The target is apolipoprotein M from Pseudocrenilabrinae: MFAILLTVLCLVSVSRSAPMACEKLVKPLEQFDFQNGTGRWSLVALSLKDRAIENALRSVLDYYSVAVDIQNSSYIRAERVADRCQYHHHDFTLEGHVLTPKMKNVNLTGTLFYTSCADCMVLTMHIKSPTYNTEHVYLLSRRRQLEQKEMEEFSDQVLCLSMPPPVVLDPKTEFCPVETANQQTDQRTIEVP

The starting binder is a nanobody, numbered sequentially along its chain: QVQLVESGGGLVQAGGSLRLSCVVSGSVFGLLFIGWYRQAPGKQRELVAAIITGGRLKYVDSVKGRFTISKDNAKKTVYLQMNSLKPEDTADYFCNLFTNGYFPKLVWGQGTQVTVSS

The predicted pose of the binder on its target:
């Protein structure tokens, strides 16, 4: 008679691995150290909710790279597609853990999150426009490729944020060069190839 | 604000040819690719051909040597020349582009039907 109750209690107490760290993993940073944020960051991985966009991104990974060059209150996203570079300029404000890129016709709100990786940033981005209301999670780093444990932490983190498994960019693709003062901005209309 | 309008679909005999057109209106920032997908009845939508920014071309294996994707920048138009058509090419054909100007975005046209009779 007594063994049945003990068996049930033992089964209930079996620990589960993944969600035990969520409280820490979904904790926004108190502050971001802006001086440590200056310079070039690699987009290592991202999570996004739209499966069609995910599939489109996976179709270009072999020849696609993104670097983010942060200076003062602005950043340049240097996007390489095959042999061509595109440079997108954004001003932003940062208040605590909230990053707000300045844009017309689109509301972007970013939140910086905990990471155990000293040379990484984890950033959510809520994107709201008349036709779009979605969320992305970005993993940025000074390195192009992270250790397996660092990637597992990010995978657990996006799961805790109720986001799909990450898409990982190919570390072997070439980056765009840092944009010089003589280069044209990427805000102009891009021709159909 | 970007819009894609396809045209040029129709009924054609096996072995024949069609040329599809996709007219792009509006400004495109951060284009990664533009191309053609197709969806046959009861099947998933599949890539047919694409122009990758920088000029690279992609084709699905089943159309290599028969289909040619091209563009006319002055007309803001992407073409799919379909030669040696087979009944298996019967599908709705959709123009599509993928951008990442500020965030990743897909734009689809309305589609144009291609029917290849045996």
């Amino acid at each position: 008679m007594f063994a049945i109750l003990l068996t049930v209690l033992c089964l209930v107490s079996v620990s589960r691995s993944a969600p035990m760290a969520c409280e820490k993993l979904v904790k926004p940073l108190e502050q971001f150290d802006f001086q440590n944020g200056t310079g070039r960051w690699s987009l290592v991985a991202l999570s996004l909710k739209d499966r069609a966009i995910e599939n489109a991104l996976r179709s270009v990974l072999d020849y696609y790279s993104v670097a983010v060059d942060i200076q003062n209150s602005s950043y340049i996203r240097a996007e390489r597609v095959a042999d061509r570079c595109q440079y997108h300029h954004h001003d932003f404000t940062l208040e605590g853990h909230v990053l707000t890129p300045k844009m017309k016709n689109v509301n972007l709100t970013g939140t910086l999150f905990y990471t155990s990786c000293a040379d990484c940033m984890v950033l959510t981005m809520h994107i709201k426009s008349p036709t779009y209301n979605t969320e992305h999670v970005y993993l940025l780093s000074r390195r192009r490729q992270l250790e397996q444990k660092e990637m597992e932490e990010f995978s657990d983190q996006v799961l805790c944020l109720s986001m799909p498994p990450p898409v990982v960019l190919d570390p072997k693709t070439e980056f765009c060069p840092v944009e010089t003062a003589n280069q044209q901005t990427d805000q102009r209309t891009i021709e159909v190839p | 604000q970007v819009q894609l309008v396809e045209s040029g679909g129709g009924l054609v005999q096996a072995g024949g040819s069609l040329r599809l057109s996709c007219v792009v209106s509006g400004s495109v920032f951060g284009l990664l690719f533009i191309g053609w997908y197709r969806q046959a009845p009861g099947k998933q939508r599949e890539l047919v051909a694409a122009i990758i920014t920088g000029g690279r071309l992609k084709y699905v294996d089943s159309v290599k040597g028969r289909f040619t994707i091209s563009k006319d920048n002055a007309k803001k138009t992407v073409y799919l020349q379909m030669n040696s058509l087979k009944p298996e090419d019967t599908a709705d054909y959709f123009c599509n582009l993928f951008t990442n100007g500020y965030f990743p975005k897909l734009v689809w046209g309305q589609g144009t039907q291609v029917t290849v009779s045996s």

All structures and effects on binding described here are computed, not measured.

Does T53S make this binder a better binder?

No, it is predicted to be a worse one. In the binder's CDR2, T53 rests against target V81 and R84. Serine, a methyl group smaller, keeps only V81, and binder F29 and L31 lose contacts with the target's C-terminal tail. The starting design remains the running best.

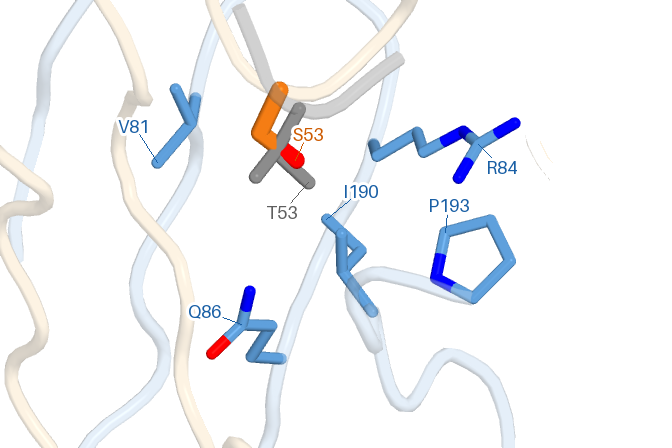
T53S near target V81, R84 and Q86, with the old side chain gray, the new one orange and the target blue. Throughout, dashed lines are the polar contacts of just the one model drawn; some don't hold up in repeat predictions, and the text doesn't count them.

I hope you don't mind my asking, but do F29S, F33Y, T53S and Y102A together reduce the binder's hold on the target?

No, the predicted hold becomes firmer, and this mutant is now the running best. In CDR1, S29 gives up packing against target Q187 and R188, while Y33 keeps a ring against target A56 and V60. S53 only grazes the target, and in CDR3, A102 retains target M103 but loses H90. Since T53S alone hurts, the gain probably involves the other edits.

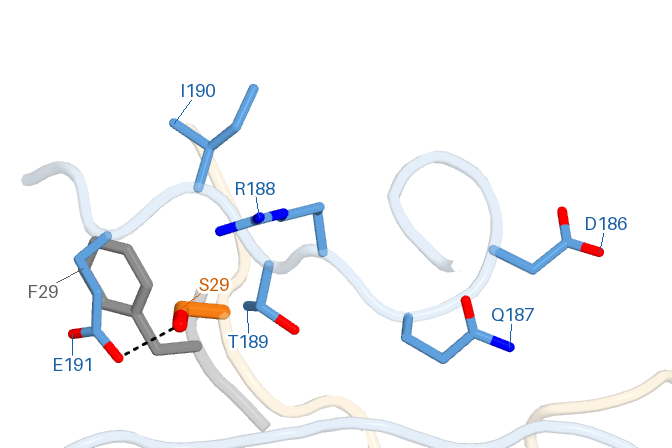
F29S beside target Q187, R188 and E191.

True or false: A102F makes this a weaker binder.

True, it is predicted to be far weaker, so A102 stays. Both side chains touch target M103, and binder N100 even regains a hydrogen bond to target Y64. The contacts don't explain the drop, though a large ring may be hard to accommodate here.

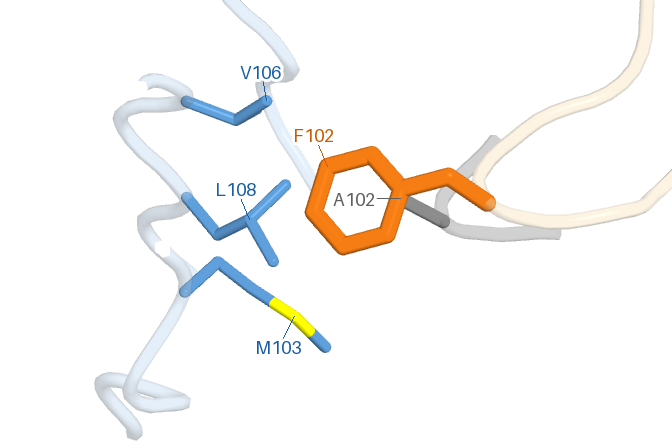
A102F with target M103, V106 and L108.

How would you characterise the impact of S27Y, G54N, F98L and G101S on the bound state?

The modelled bound state is greatly destabilised, and the edits are dropped. Binder Y27 reaches target T189, while N54 and S101 add hydrogen bonds to target D83 and H90, respectively. However, where binder F98 spans I53, A56 and L57 on a target helix, leucine reaches only A56. That lost hydrophobic cover is a plausible cause, though it is not isolated.

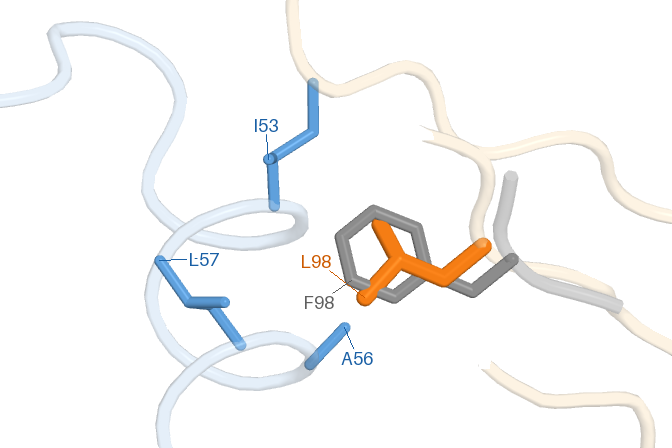
F98L against target I53, A56 and L57.

Is a mutant with S27K, L32V, Y33G and N100S something I'd regret ordering?

Probably; predicted binding gets worse, and the running best stands. Binder K27 finds no lasting partner, V32 trades target Y64 and E79 for V60, and S100 still bonds to target R77 and E79. G33 has no side chain to lay against target A56 and V60, and CDR3 also loses contacts with that helix, which may account for the decline.

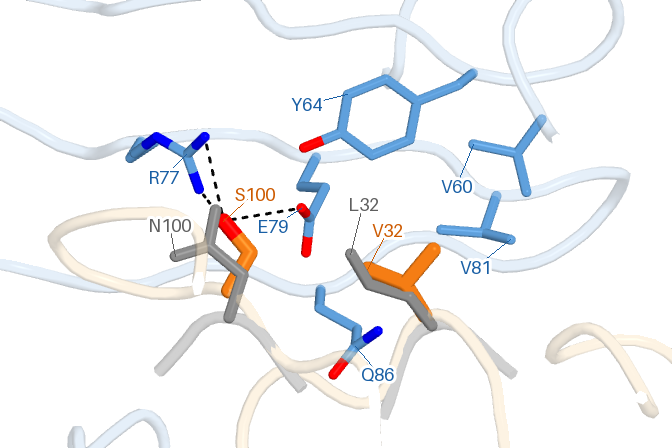
N100S and L32V among target V60, Y64, R77, E79 and V81.

True or false: the G101D mutant would outperform the running best.

True, it is predicted to bind better, and the edit is carried forward. This CDR3 position keeps its backbone hydrogen bond to target R77 and adds a hydrogen bond to target H88. Binder I52 also gains contact with target V81. A carboxylate probably suits this patch because the nearby arginine is positive and histidine can donate a hydrogen bond.

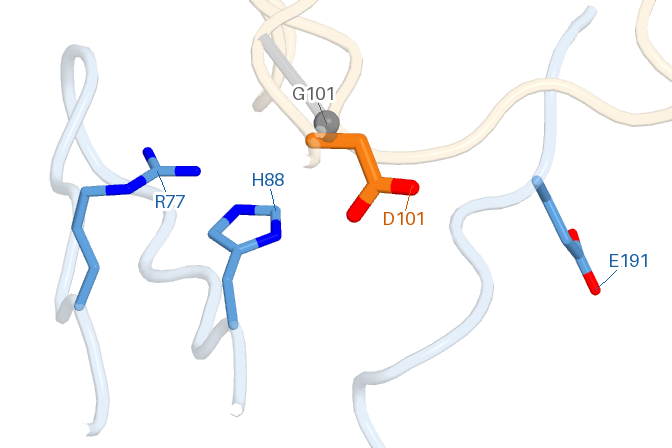
G101D beside target R77 and H88.

Do L31Y, K58L and P104L make this a better binder?

Yes, they are predicted to, and all three join the running best. Binder Y31 keeps the backbone bond to target Q86 and lays its ring on V192 in the target's tail, which binder L97 now touches too. L58 loses lysine's hydrogen bond to target S59, and L104 keeps target I53 but not H136. Extra nonpolar packing on the tail may outweigh these losses, but no single edit can claim the gain.

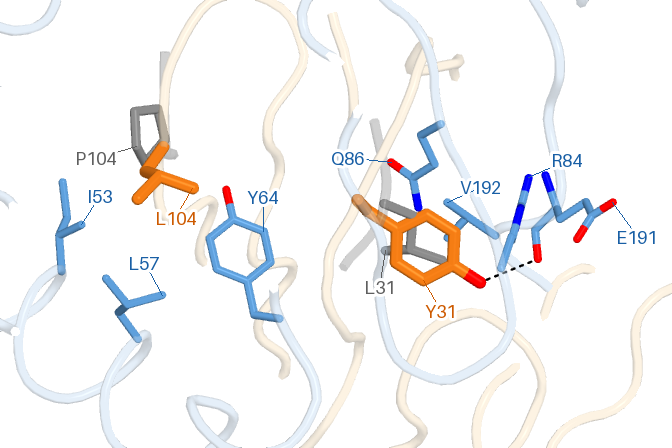
L31Y and P104L with target I53, Q86 and V192.

May I ask whether N100S loosens the binder's hold?

No, the computed hold is about the same, and N100 is kept. Serine preserves the backbone bond to target R77 and the hydrogen bond to target E79, while losing the one to Q86. That last bond therefore looks dispensable, and a small polar side chain appears to be enough.

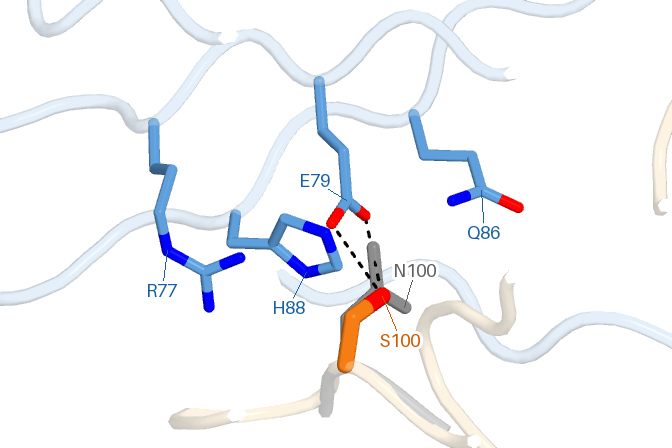
N100S facing target R77, E79, Q86 and H88.

True or false: V28F, L32M, N100R and A102K together weaken binding.

True, predicted binding is much weaker, so none is retained. Binder F28 makes no stable contact, and M32 packs much as leucine does. R100 forms a salt bridge with target E79 but gives up the bonds to R77 and Q86, while binder K102 leaves target M103 for the backbone of target K104. Binder Y31 also loses both its contacts. The long charged side chains may unsettle a closely fitted loop.

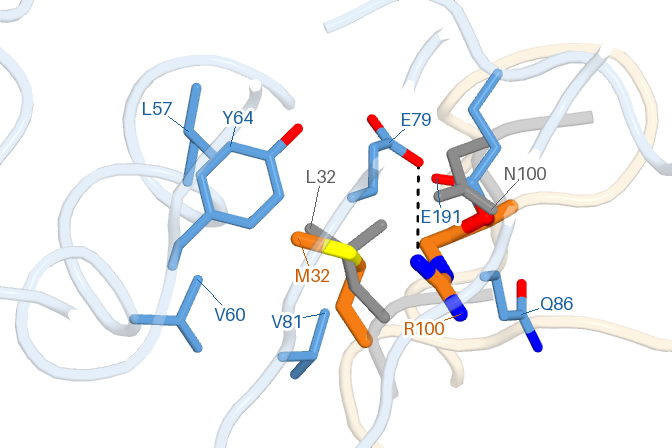
N100R and L32M near target Y64, E79, V81 and Q86.

What impact do S29I, Y33S, G54A and L106A have on the bound state?

It is destabilised in the model, and the running best is unchanged. Binder S29, which by now hydrogen-bonds to target H88, becomes an isoleucine resting on target Q187. A54 gains target V81, but S33 lets go of target V60, and A106 exchanges target A52, I53 and A56 for Y132. Both lost hydrogen bonds and thinner cover of the helix could contribute.

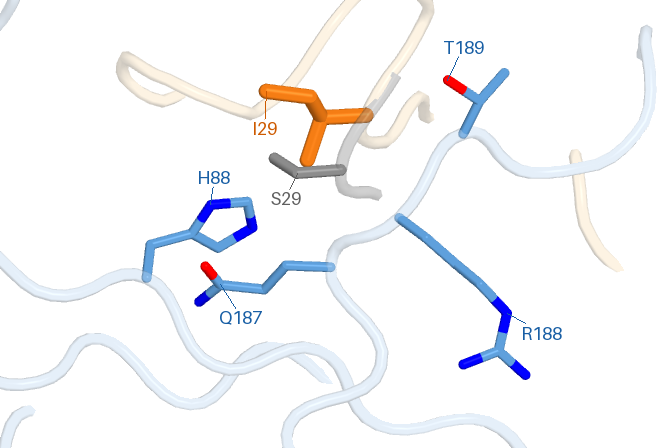
S29I near target H88 and Q187.

Would I regret ordering S29T, Y31V and L104F, binding-wise?

Not really; predicted binding hardly moves, and the edits are not adopted. Binder F104 reaches target L46, L48, I53, L57, Y64 and H136, where leucine meets only I53. Meanwhile T29 loses the bonds to target H88, and V31 loses target V192. Gains and losses may cancel, so the larger ring's own worth remains unknown.

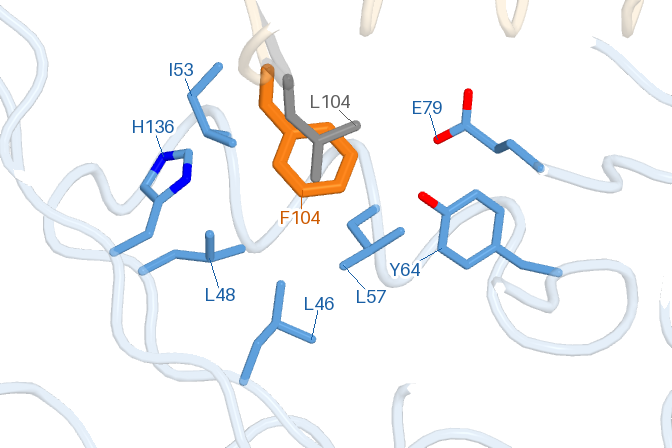
L104F among target L46, L48, I53, L57, Y64 and H136.

True or false: the G30N mutant would beat the running best.

False, it is expected to underperform, so G30 stays. This CDR1 glycine only brushes target Q86 and H88, whereas asparagine presses against both and hydrogen-bonds to H88. Yet binder Y31 and L97 both lose target V192, suggesting that making room for a side chain disturbs the grip on the tail.

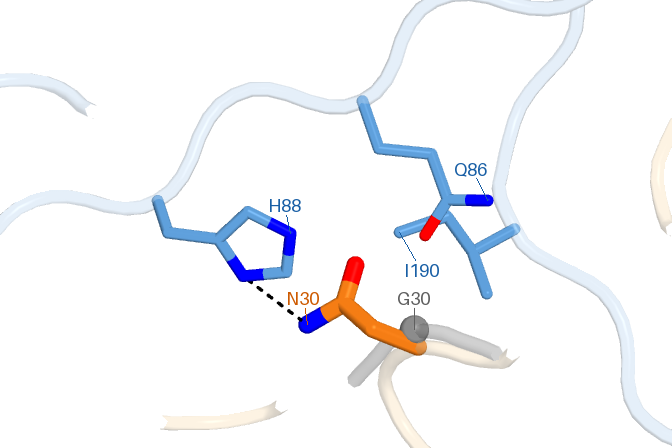
G30N beside target Q86, H88 and I190.

Do S29L, S53T, F98V and D101Y make for a better binder?

No, a far worse one by prediction, and the mutant is set aside. Binder L29, T53 and Y101 lose hydrogen bonds to target H88, Q86 and R77, respectively, although the tyrosine settles against target H88, H90 and M103. V98 scarcely reaches the helix that phenylalanine covers. Polar and hydrophobic contacts suffer together, so the blame cannot be divided.

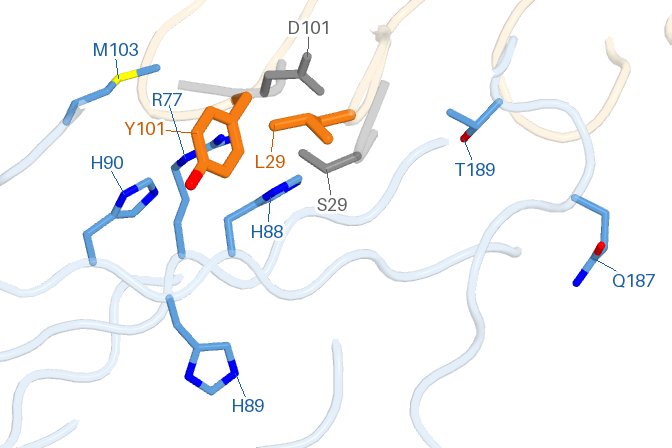
D101Y and S29L with target R77, H88, H90 and M103.

If you don't mind my asking, do Y31L, S53T and L106Q reduce the hold on the target?

No, the modelled hold is essentially unaffected, and the running best stays. Binder L31 keeps the backbone bond to target Q86 but loses V192, T53 shifts to target R84, and Q106 retains only target I53. New contacts elsewhere, including binder L32 with target E79, may compensate. None of the three replaced side chains seems indispensable.

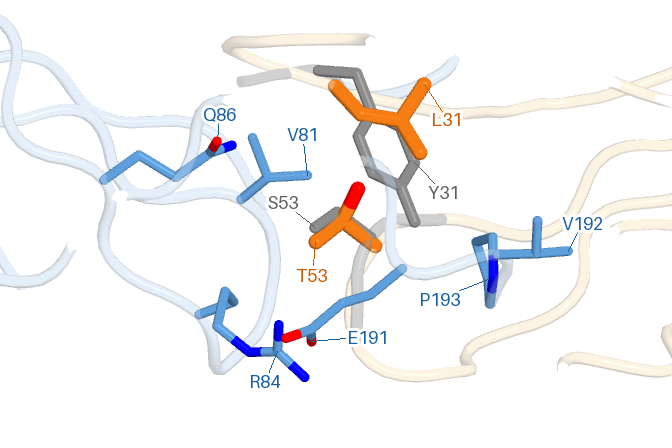
Y31L and S53T near target V81, R84, Q86 and V192.

How would you describe the effect of L32Y, N100T, D101E and A102P on the bound state?

The computed bound state is strongly destabilised, and no edit is kept. Binder Y32 hydrogen-bonds to target Y64 and E79, T100 bonds to target R77, E79 and H88, E101 forms a salt bridge with target R77, and P102 touches target M103 and V106. These contacts don't explain so large a fall. Proline may strain the loop, and binder Y31 and L97 again lose target V192.

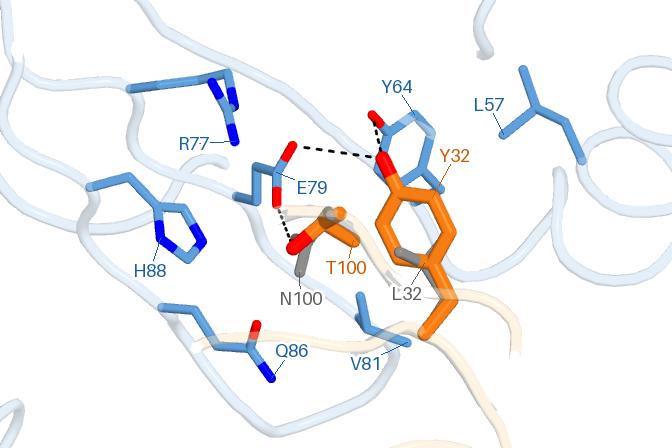
N100T and L32Y among target Y64, R77, E79 and H88.

Is the combination of G30S, F98R and D101N one I'd regret ordering?

Probably; predicted binding is far worse, and it is not taken up. The model cannot place this mutant reliably, so its contacts are unknown. The edits add a side chain at binder position 30, remove the negative charge near target R77, and put a positive charge where binder F98 meets the hydrophobic helix face. Any of these could be costly.

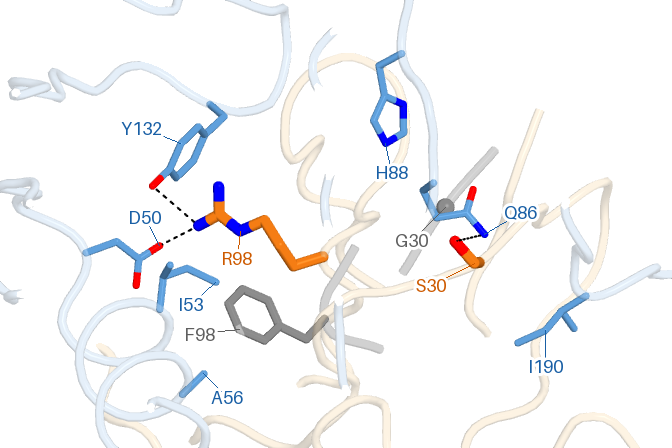
F98R and G30S with target I53, A56, Q86 and H88.

The best design overall carries F29S, L31Y, F33Y, T53S, K58L, G101D, Y102A and P104L. Its interface is confidently modelled, and it is predicted to bind far better than the start.

Its sequence is: QVQLVESGGGLVQAGGSLRLSCVVSGSVSGYLYIGWYRQAPGKQRELVAAIISGGRLLYVDSVKGRFTISKDNAKKTVYLQMNSLKPEDTADYFCNLFTNDAFLKLVWGQGTQVTVSS

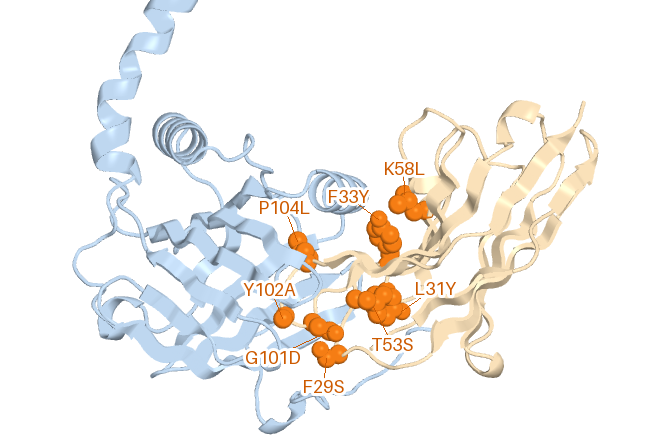
The whole final complex, with the target pale blue, the binder pale orange and the side chains that differ from the start as orange spheres.

What does this target want from a binder?

The predictions favor hydrophobic cover of the target helix from A52 to V60, supplied by binder Y33, F98, L104 and L106. Aromatic rings at 33 and 98 look worth keeping, although they are only ever removed alongside other edits. Positions 104 and 106 appear more tolerant.

Along the target strands bearing R77, E79, Q86 and H88, the predictions favor compact polar binder residues: serine at 29, asparagine or serine at 100 and, with support from a single edit, aspartate at 101. Binder L32 adds nonpolar contact with target Y64 and V81, F103 with target V106, I127 and Y132, and Y31 and L97 with the tail at V192.

They argue against phenylalanine at binder position 102 and asparagine at 30, where alanine and glycine fare better, and more tentatively against smaller or charged residues at 98. An added hydrogen bond or salt bridge is best avoided when it displaces contacts the binder already makes.